User: The target is putative integration host factor subunit alpha.

Target sequence: MTKKEFIELYFRKGKFSTKTEAEKAMTSFLETLEEVALLNENILFSGFGKFEVVEKAERLGRNPKTGEEVRIPAKKSMKFKPGKSLDEKLNN

Starting nanobody, numbered sequentially along the chain: QVQLVESGGALVQPGGSLRLSCAASGFTYPIKAMRWYRQAPGKEREWVAGMIASSGFTSYEDSVKGRFTISRDDARNTVYLQMNSLKPEDTAVYYCNVVSYGSYWGQGTQVTVSS

Predicted complex (target, then binder):
Amino acid sequence: MTKKEFIELYFRKGKFSTKTEAEKAMTSFLETLEEVALLNENILFSGFGKFEVVEKAERLGRNPKTGEEVRIPAKKSMKFKPGKSLDEKLNN
Amino acid sequence: QVQLVESGGALVQPGGSLRLSCAASGFTYPIKAMRWYRQAPGKEREWVAGMIASSGFTSYEDSVKGRFTISRDDARNTVYLQMNSLKPEDTAVYYCNVVSYGSYWGQGTQVTVSS
Repeated sequence: MTKKEFIELYFRKGKFSTKTEAEKAMTSFLETLEEVALLNENILFSGFGKFEVVEKAERLGRNPKTGEEVRIPAKKSMKFKPGKSLDEKLNN
Repeated sequence: QVQLVESGGALVQPGGSLRLSCAASGFTYPIKAMRWYRQAPGKEREWVAGMIASSGFTSYEDSVKGRFTISRDDARNTVYLQMNSLKPEDTAVYYCNVVSYGSYWGQGTQVTVSS
């Protein structure tokens, strides 16, 4: 599904006057979600799921070519955890 | 060139207060967020507080909530961390972080809380 196709579906659900208005609303939502992540916050959309930032600790690894010890830096990722209702709809 | 310079770290007694400063210069793109991190000896760097530049919305790590306050002075391009009711557990190097086109870090300033 392309972004354009998604905006068409969103336009029909959001009762927007134009597709441009629907696109702007979607962009604002994604920017808000980015801001939540940048603040190490989480957001639970009841009935859908939770967006949260998780962190993998810094660890030591080895260069597979040389065998030398290397530092693998700590990494943050945004994760989506589906709620029970969504998970049930996908599997049942 | 982007530069972030932290200052204000010191040795303080438990229950004391400190104000950290982070002077920012050389940004050509809009700043999205300003953040403070800290790293205690032998531990990973952890997020402490953040502010969204456009809205001023702030958030804090649970252990500092109610004691620490992030703020800014746009005229001076400076971000602050007011730290009250300091505990030995707050002992760390504190780092300023700014998100713009990329993510930028200062050199850190040492805060030591000890009697």

All structures and binding effects here are predictions from scoring modelled interfaces, not measurements.

How does the first trial, p.Pro30Arg in the binder's CDR1, turn out?

Expert: It scores about level with the starting design, which remains the reference, meaning the best design so far. Pro30 has no consistent contact, whereas Arg30 forms a salt bridge with target Glu31. The binder also shifts, and its framework Glu44 loses a hydrogen bond to the backbone of target Glu58, which may offset the gain.

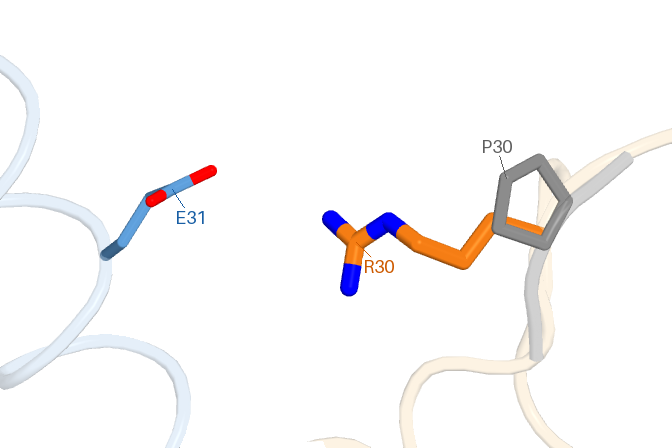
The p.Pro30Arg site beside target Glu31, with the old binder laid onto the new pose, the old side chain gray, the new one orange and target residues blue. These views use one predicted model apiece and draw its polar contacts as dashes; the discussion ignores those that don't recur across predictions.

User: What about p.Ile52Phe with p.Ser59Asn, both in CDR2?

Expert: The pair scores below the reference. In the reference, Ile52 rests against target Glu35 and Leu39, while Ser59 touches target Leu39 and hydrogen-bonds to Glu41. The variant cannot be placed reliably, so its contacts offer no explanation.

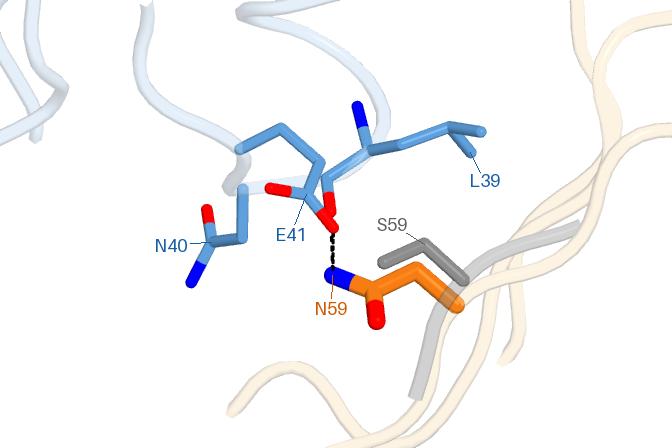
The p.Ser59Asn site with target Leu39, Asn40 and Glu41.

User: How do p.Lys32Arg and p.Ala33Leu in CDR1 fare?

Expert: They score above the reference, and both are carried forward. Lys32 only grazes target Glu34, but Arg32 forms salt bridges with target Glu34 and Glu35 and hydrogen-bonds to the Glu31 backbone. Ala33 meets only target Leu38, while Leu33 also reaches Glu35 and Leu39. Arginine's broad charged head plausibly suits this acidic helix, and leucine covers more of its nonpolar surface, though the trial does not separate their contributions.

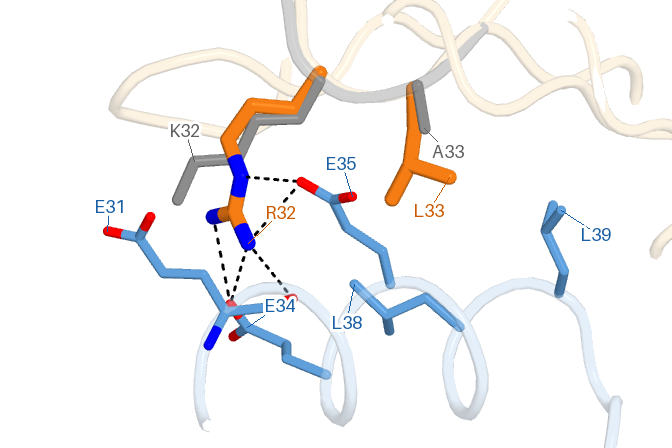
Mutations p.Lys32Arg and p.Ala33Leu with target Glu31, Glu34, Glu35, Leu38 and Leu39, the old binder laid onto the new pose.

User: What happens with p.Arg32Thr in CDR1 and p.Phe57Leu in CDR2?

Expert: This variant scores far below the reference. Threonine is short and uncharged, so it cannot reproduce Arg32's salt bridges, and leucine replaces a ring that lies against target Leu39 and Glu41. Either change could matter, but no dependable pose emerges to show how.

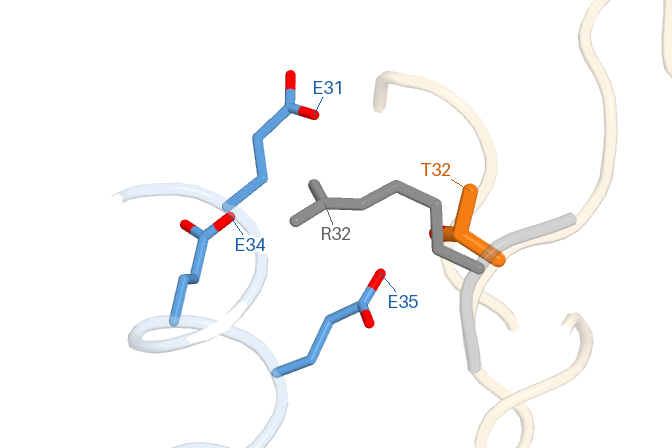
The p.Arg32Thr site with target Glu31, Glu34 and Glu35.

User: And p.Ile52Tyr alone, in CDR2?

Expert: It scores about the same as the reference, so Ile52 stays. Tyrosine keeps the contacts with target Glu35 and Leu39, adds Val36 and hydrogen-bonds to Glu41. Meanwhile, binder Phe57 loses its hold on target Leu39 and Glu41, suggesting that the two rings compete for one patch.

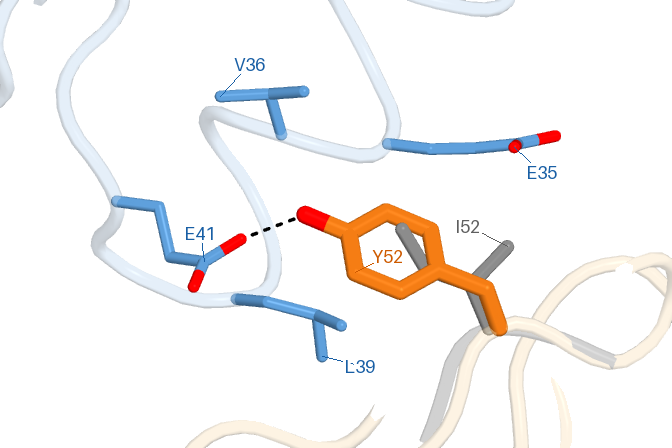
The p.Ile52Tyr site with target Glu35, Val36, Leu39 and Glu41.

User: What does p.Arg32His do in CDR1?

Expert: It scores below the reference. His32 merely brushes target Glu35, and arginine's salt bridges and backbone hydrogen bond are gone. Binder Ser59 also loses its bond to the backbone of target Leu39. Histidine is shorter and mostly neutral, so this single mutation suggests that position 32 benefits from both reach and positive charge.

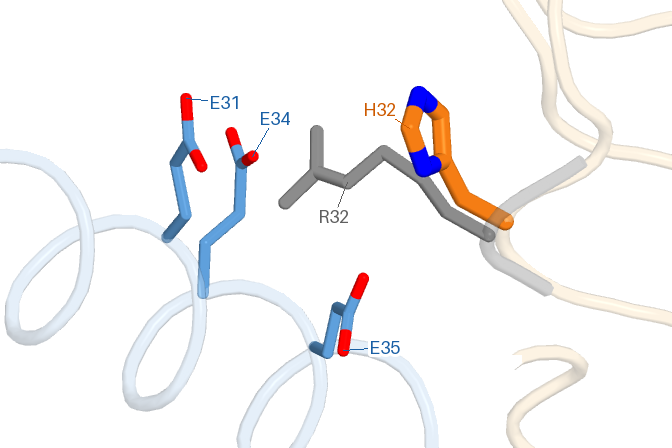
The p.Arg32His site with target Glu31, Glu34 and Glu35.

User: How about p.Ile52His in CDR2?

Expert: That scores above the reference and becomes the new one. His52 gives up isoleucine's contact with target Leu39 but stays against Glu35 and hydrogen-bonds to it. A polar partner for that carboxylate may explain the gain, which comes even though binder Arg32 loses its bond to the backbone of target Glu31.

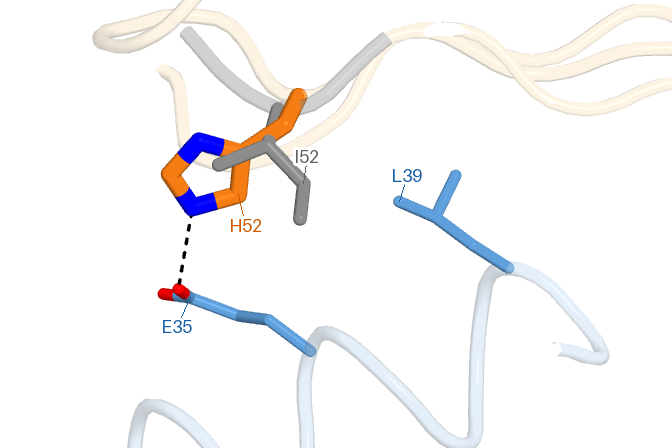
The p.Ile52His site with target Glu35 and Leu39.

User: What comes of p.Arg32Asn and p.Leu33Phe in CDR1, together with p.Gly50Trp and p.His52Lys in CDR2?

Expert: The combination scores far below the reference. It removes Arg32's charge, replaces the histidine bonded to target Glu35, and puts large rings at positions 33 and 50, both near target Leu39. Crowding and lost salt bridges are plausible causes, but the variant's placement is too uncertain to tell.

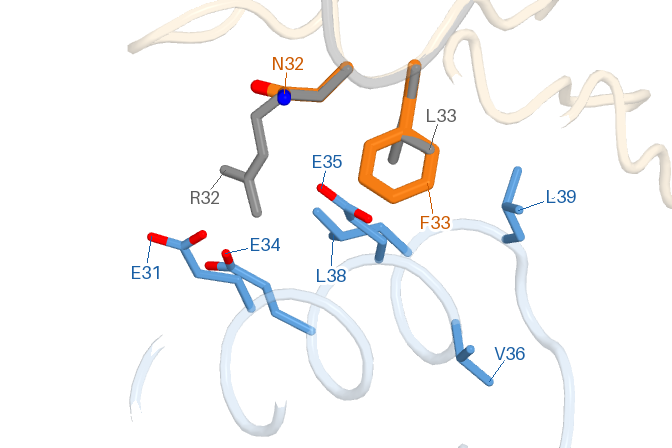
Mutations p.Leu33Phe and p.Arg32Asn with target Glu31, Glu34, Glu35, Val36, Leu38 and Leu39, the variant laid onto the earlier design's pose.

User: What about p.Thr28Ile and p.Pro30Gly in CDR1, plus p.His52Pro and p.Phe57Arg in CDR2?

Expert: Together they score below the reference. Binder positions 28 and 30 make no lasting contact before or after. Pro52 loses histidine's hydrogen bond to target Glu35 and only skims Leu39, while Arg57 replaces phenylalanine's packing on target Glu41 with a salt bridge. The loss at 52 may outweigh that bridge, although changing prolines could also reshape the loops.

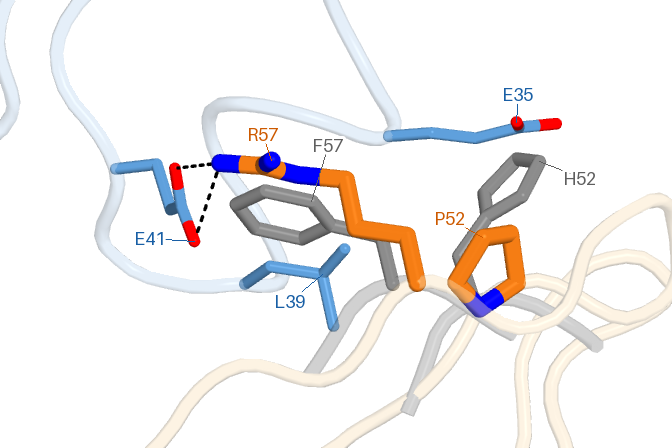
Mutations p.Phe57Arg and p.His52Pro with target Glu35, Leu39 and Glu41.

User: How does p.Ser59Arg in CDR2 compare?

Expert: Its score falls below the reference. Ser59 hydrogen-bonds to target Glu41 and to the backbone of Leu39. Arg59 gains a salt bridge with Glu41 but loses that backbone bond. A short polar side chain that reaches the backbone seems more useful here than an added charge.

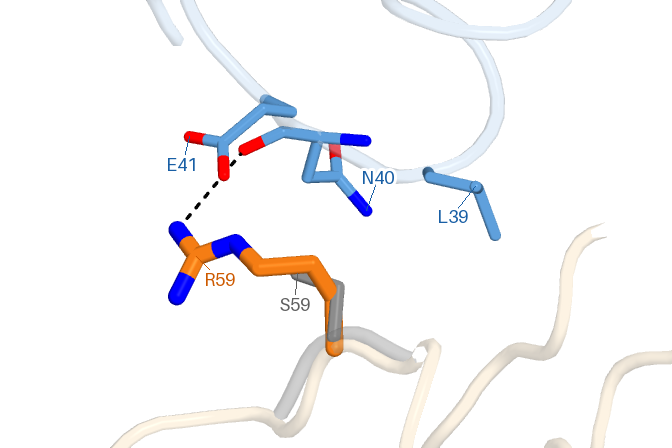
The p.Ser59Arg site with target Leu39, Asn40 and Glu41.

User: What happens with p.His52Tyr, p.Phe57Arg and p.Ser59Asn in CDR2, plus p.Val99Ile in CDR3?

Expert: This set scores above the reference, and all four mutations are kept. Tyr52 trades histidine's hydrogen bond with target Glu35 for one with Glu41, and lies across Glu35, Val36, Leu39 and Glu41. Arg57 forms a salt bridge with target Glu41, where phenylalanine only packs. Asn59 loses serine's bond to that glutamate but keeps the one to the backbone of target Leu39. Ile99 reaches target Leu38, which Val99 in the previous reference does not steadily touch.

No single mutation can take the credit. One possibility is that tyrosine fits better once Phe57 no longer competes for the same surface.

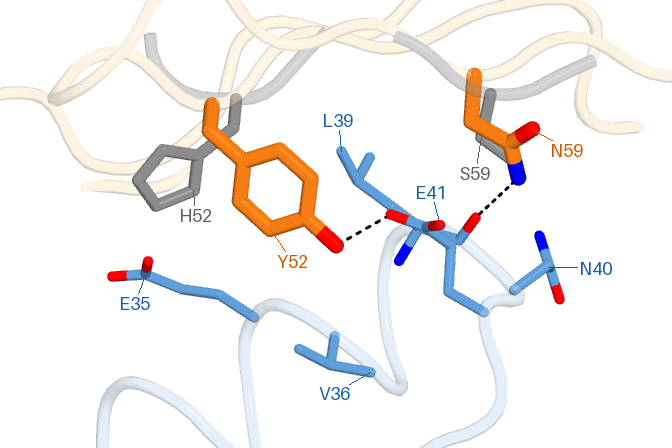
Mutations p.His52Tyr and p.Ser59Asn with target Glu35, Val36, Leu39, Asn40 and Glu41.

User: And p.Leu33Tyr and p.Arg35His in CDR1, with p.Tyr52His and p.Asn59Arg in CDR2?

Expert: They score far below the reference. All four original residues engage target Leu39, and binder Arg35 also hydrogen-bonds to the backbone of target Leu38. No trustworthy pose is found for the variant, so disruption of this central patch is only an inference.

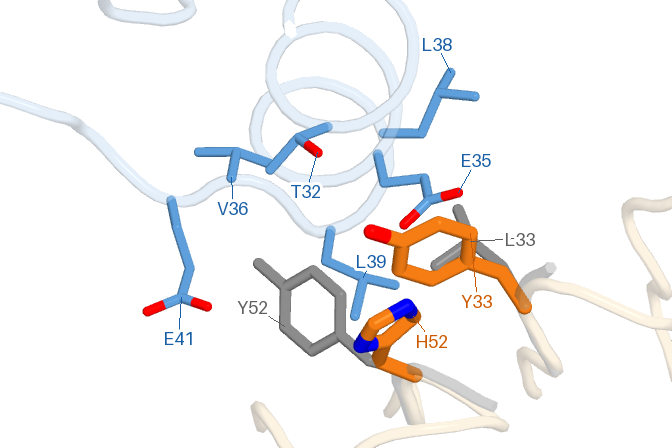
Mutations p.Leu33Tyr and p.Tyr52His with target Thr32, Glu35, Val36, Leu38, Leu39 and Glu41, the variant laid onto the earlier design's pose.

User: What if p.Tyr52Ile and p.Asn59Ser restore two starting residues in CDR2?

Expert: The result scores far below the reference. Ile52 touches only target Leu39, losing tyrosine's wider coverage and its hydrogen bond to Glu41. Binder Arg35 also loses contact with target Leu39. Ser59 keeps the backbone bond and adds one to target Glu41, so the contacts point toward position 52, without isolating it. Since isoleucine and tyrosine score alike alongside Phe57 and Ser59, tyrosine's value probably depends on its neighbours.

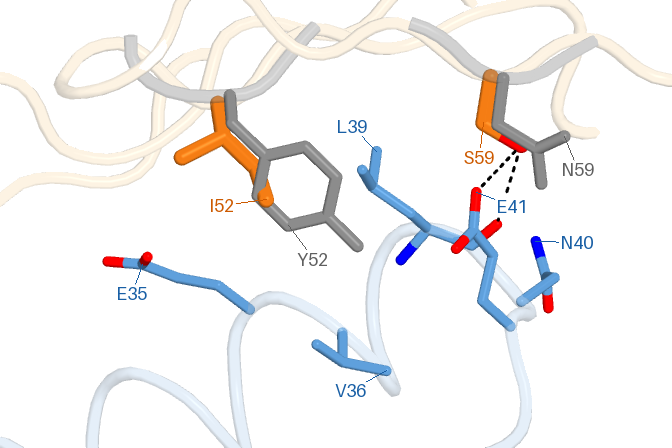
Mutations p.Tyr52Ile and p.Asn59Ser with target Glu35, Val36, Leu39, Asn40 and Glu41.

User: How do p.Ser54Tyr in CDR2 and p.Tyr101Leu in CDR3 fare?

Expert: They score roughly level with the reference and are not kept. Neither position holds a stable contact with the target before or after, which fits the unchanged result.

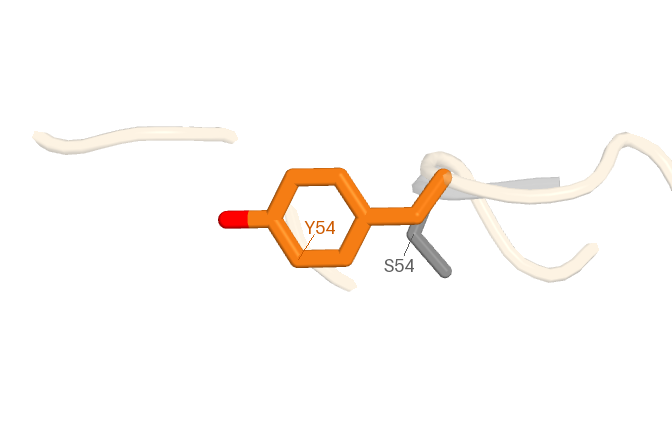
The p.Ser54Tyr site, with no target residue close enough to be drawn.

User: And p.Ser54Tyr by itself?

Expert: It too scores on a par with the reference, which stays. Like serine, the larger tyrosine finds no steady partner on the target.

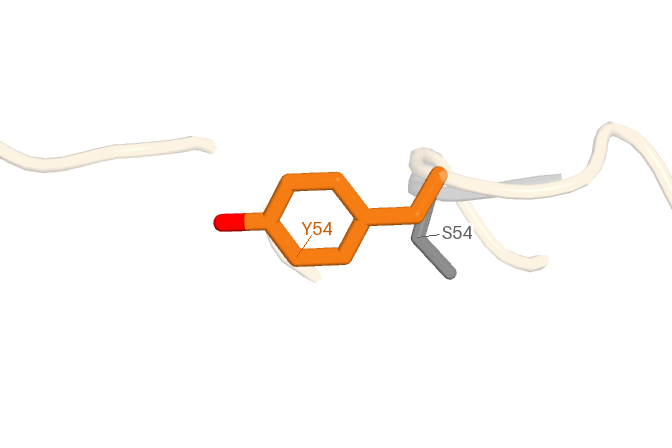
A close-up of p.Ser54Tyr, with no target residue near enough to show.

User: What do p.Met51Asn in CDR2 and p.Ile99Val in CDR3 do?

Expert: They score far below the reference. Both methionine and asparagine at 51 hardly reach target Leu39, while Val99 loses isoleucine's contact with target Leu38. The binder shifts, and its Arg32 loses packing on target Glu31 and Glu35, along with its backbone hydrogen bond. New interactions, including those of binder Ser55 and Arg57 with target Glu35, apparently do not compensate. Met51 may support the loop from within, but the two mutations' effects cannot be separated.

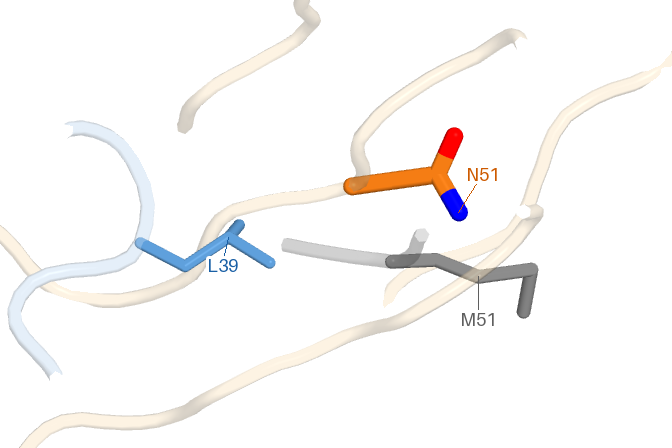
The p.Met51Asn site with target Leu39.

User: Which design is best overall?

Expert: It is the one carrying p.Lys32Arg, p.Ala33Leu, p.Ile52Tyr, p.Phe57Arg, p.Ser59Asn and p.Val99Ile. It scores far above the start, and its interface is predicted with moderate confidence.

Final sequence: QVQLVESGGALVQPGGSLRLSCAASGFTYPIRLMRWYRQAPGKEREWVAGMYASSGRTNYEDSVKGRFTISRDDARNTVYLQMNSLKPEDTAVYYCNVISYGSYWGQGTQVTVSS

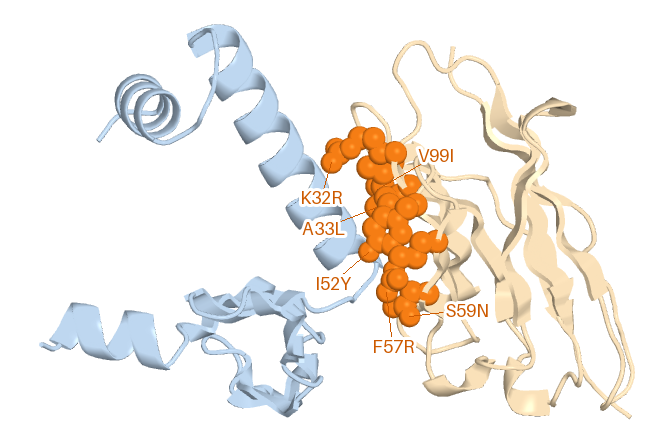
The whole final complex, with the target pale blue, the binder pale orange and side chains that differ from the start as orange spheres.

User: What does this target want from a binder?

Expert: The predictions favor covering target Leu38 and Leu39 while pairing with the glutamates on either side. Binder Leu33, Ile99 and framework Trp47 supply the nonpolar cover. Position 32 favors a long, positive arginine facing target Glu34 and Glu35. Position 52 does best with a hydrogen-bonding ring: histidine alongside Phe57, or tyrosine in the combination where Arg57 pairs with target Glu41. Binder Arg35 and a short polar residue at 59 hold the target's backbone at Leu38 and Leu39.

The predictions disfavor shorter, neutral residues at binder position 32 and arginine at 59. Aromatics at 33, tryptophan at 50, proline at 52 and asparagine at 51 also warrant caution, though each appears only with other mutations. The changes tried at 54 and 101 offer little, and a new salt bridge is no assurance of better predicted binding when it costs an existing backbone hydrogen bond.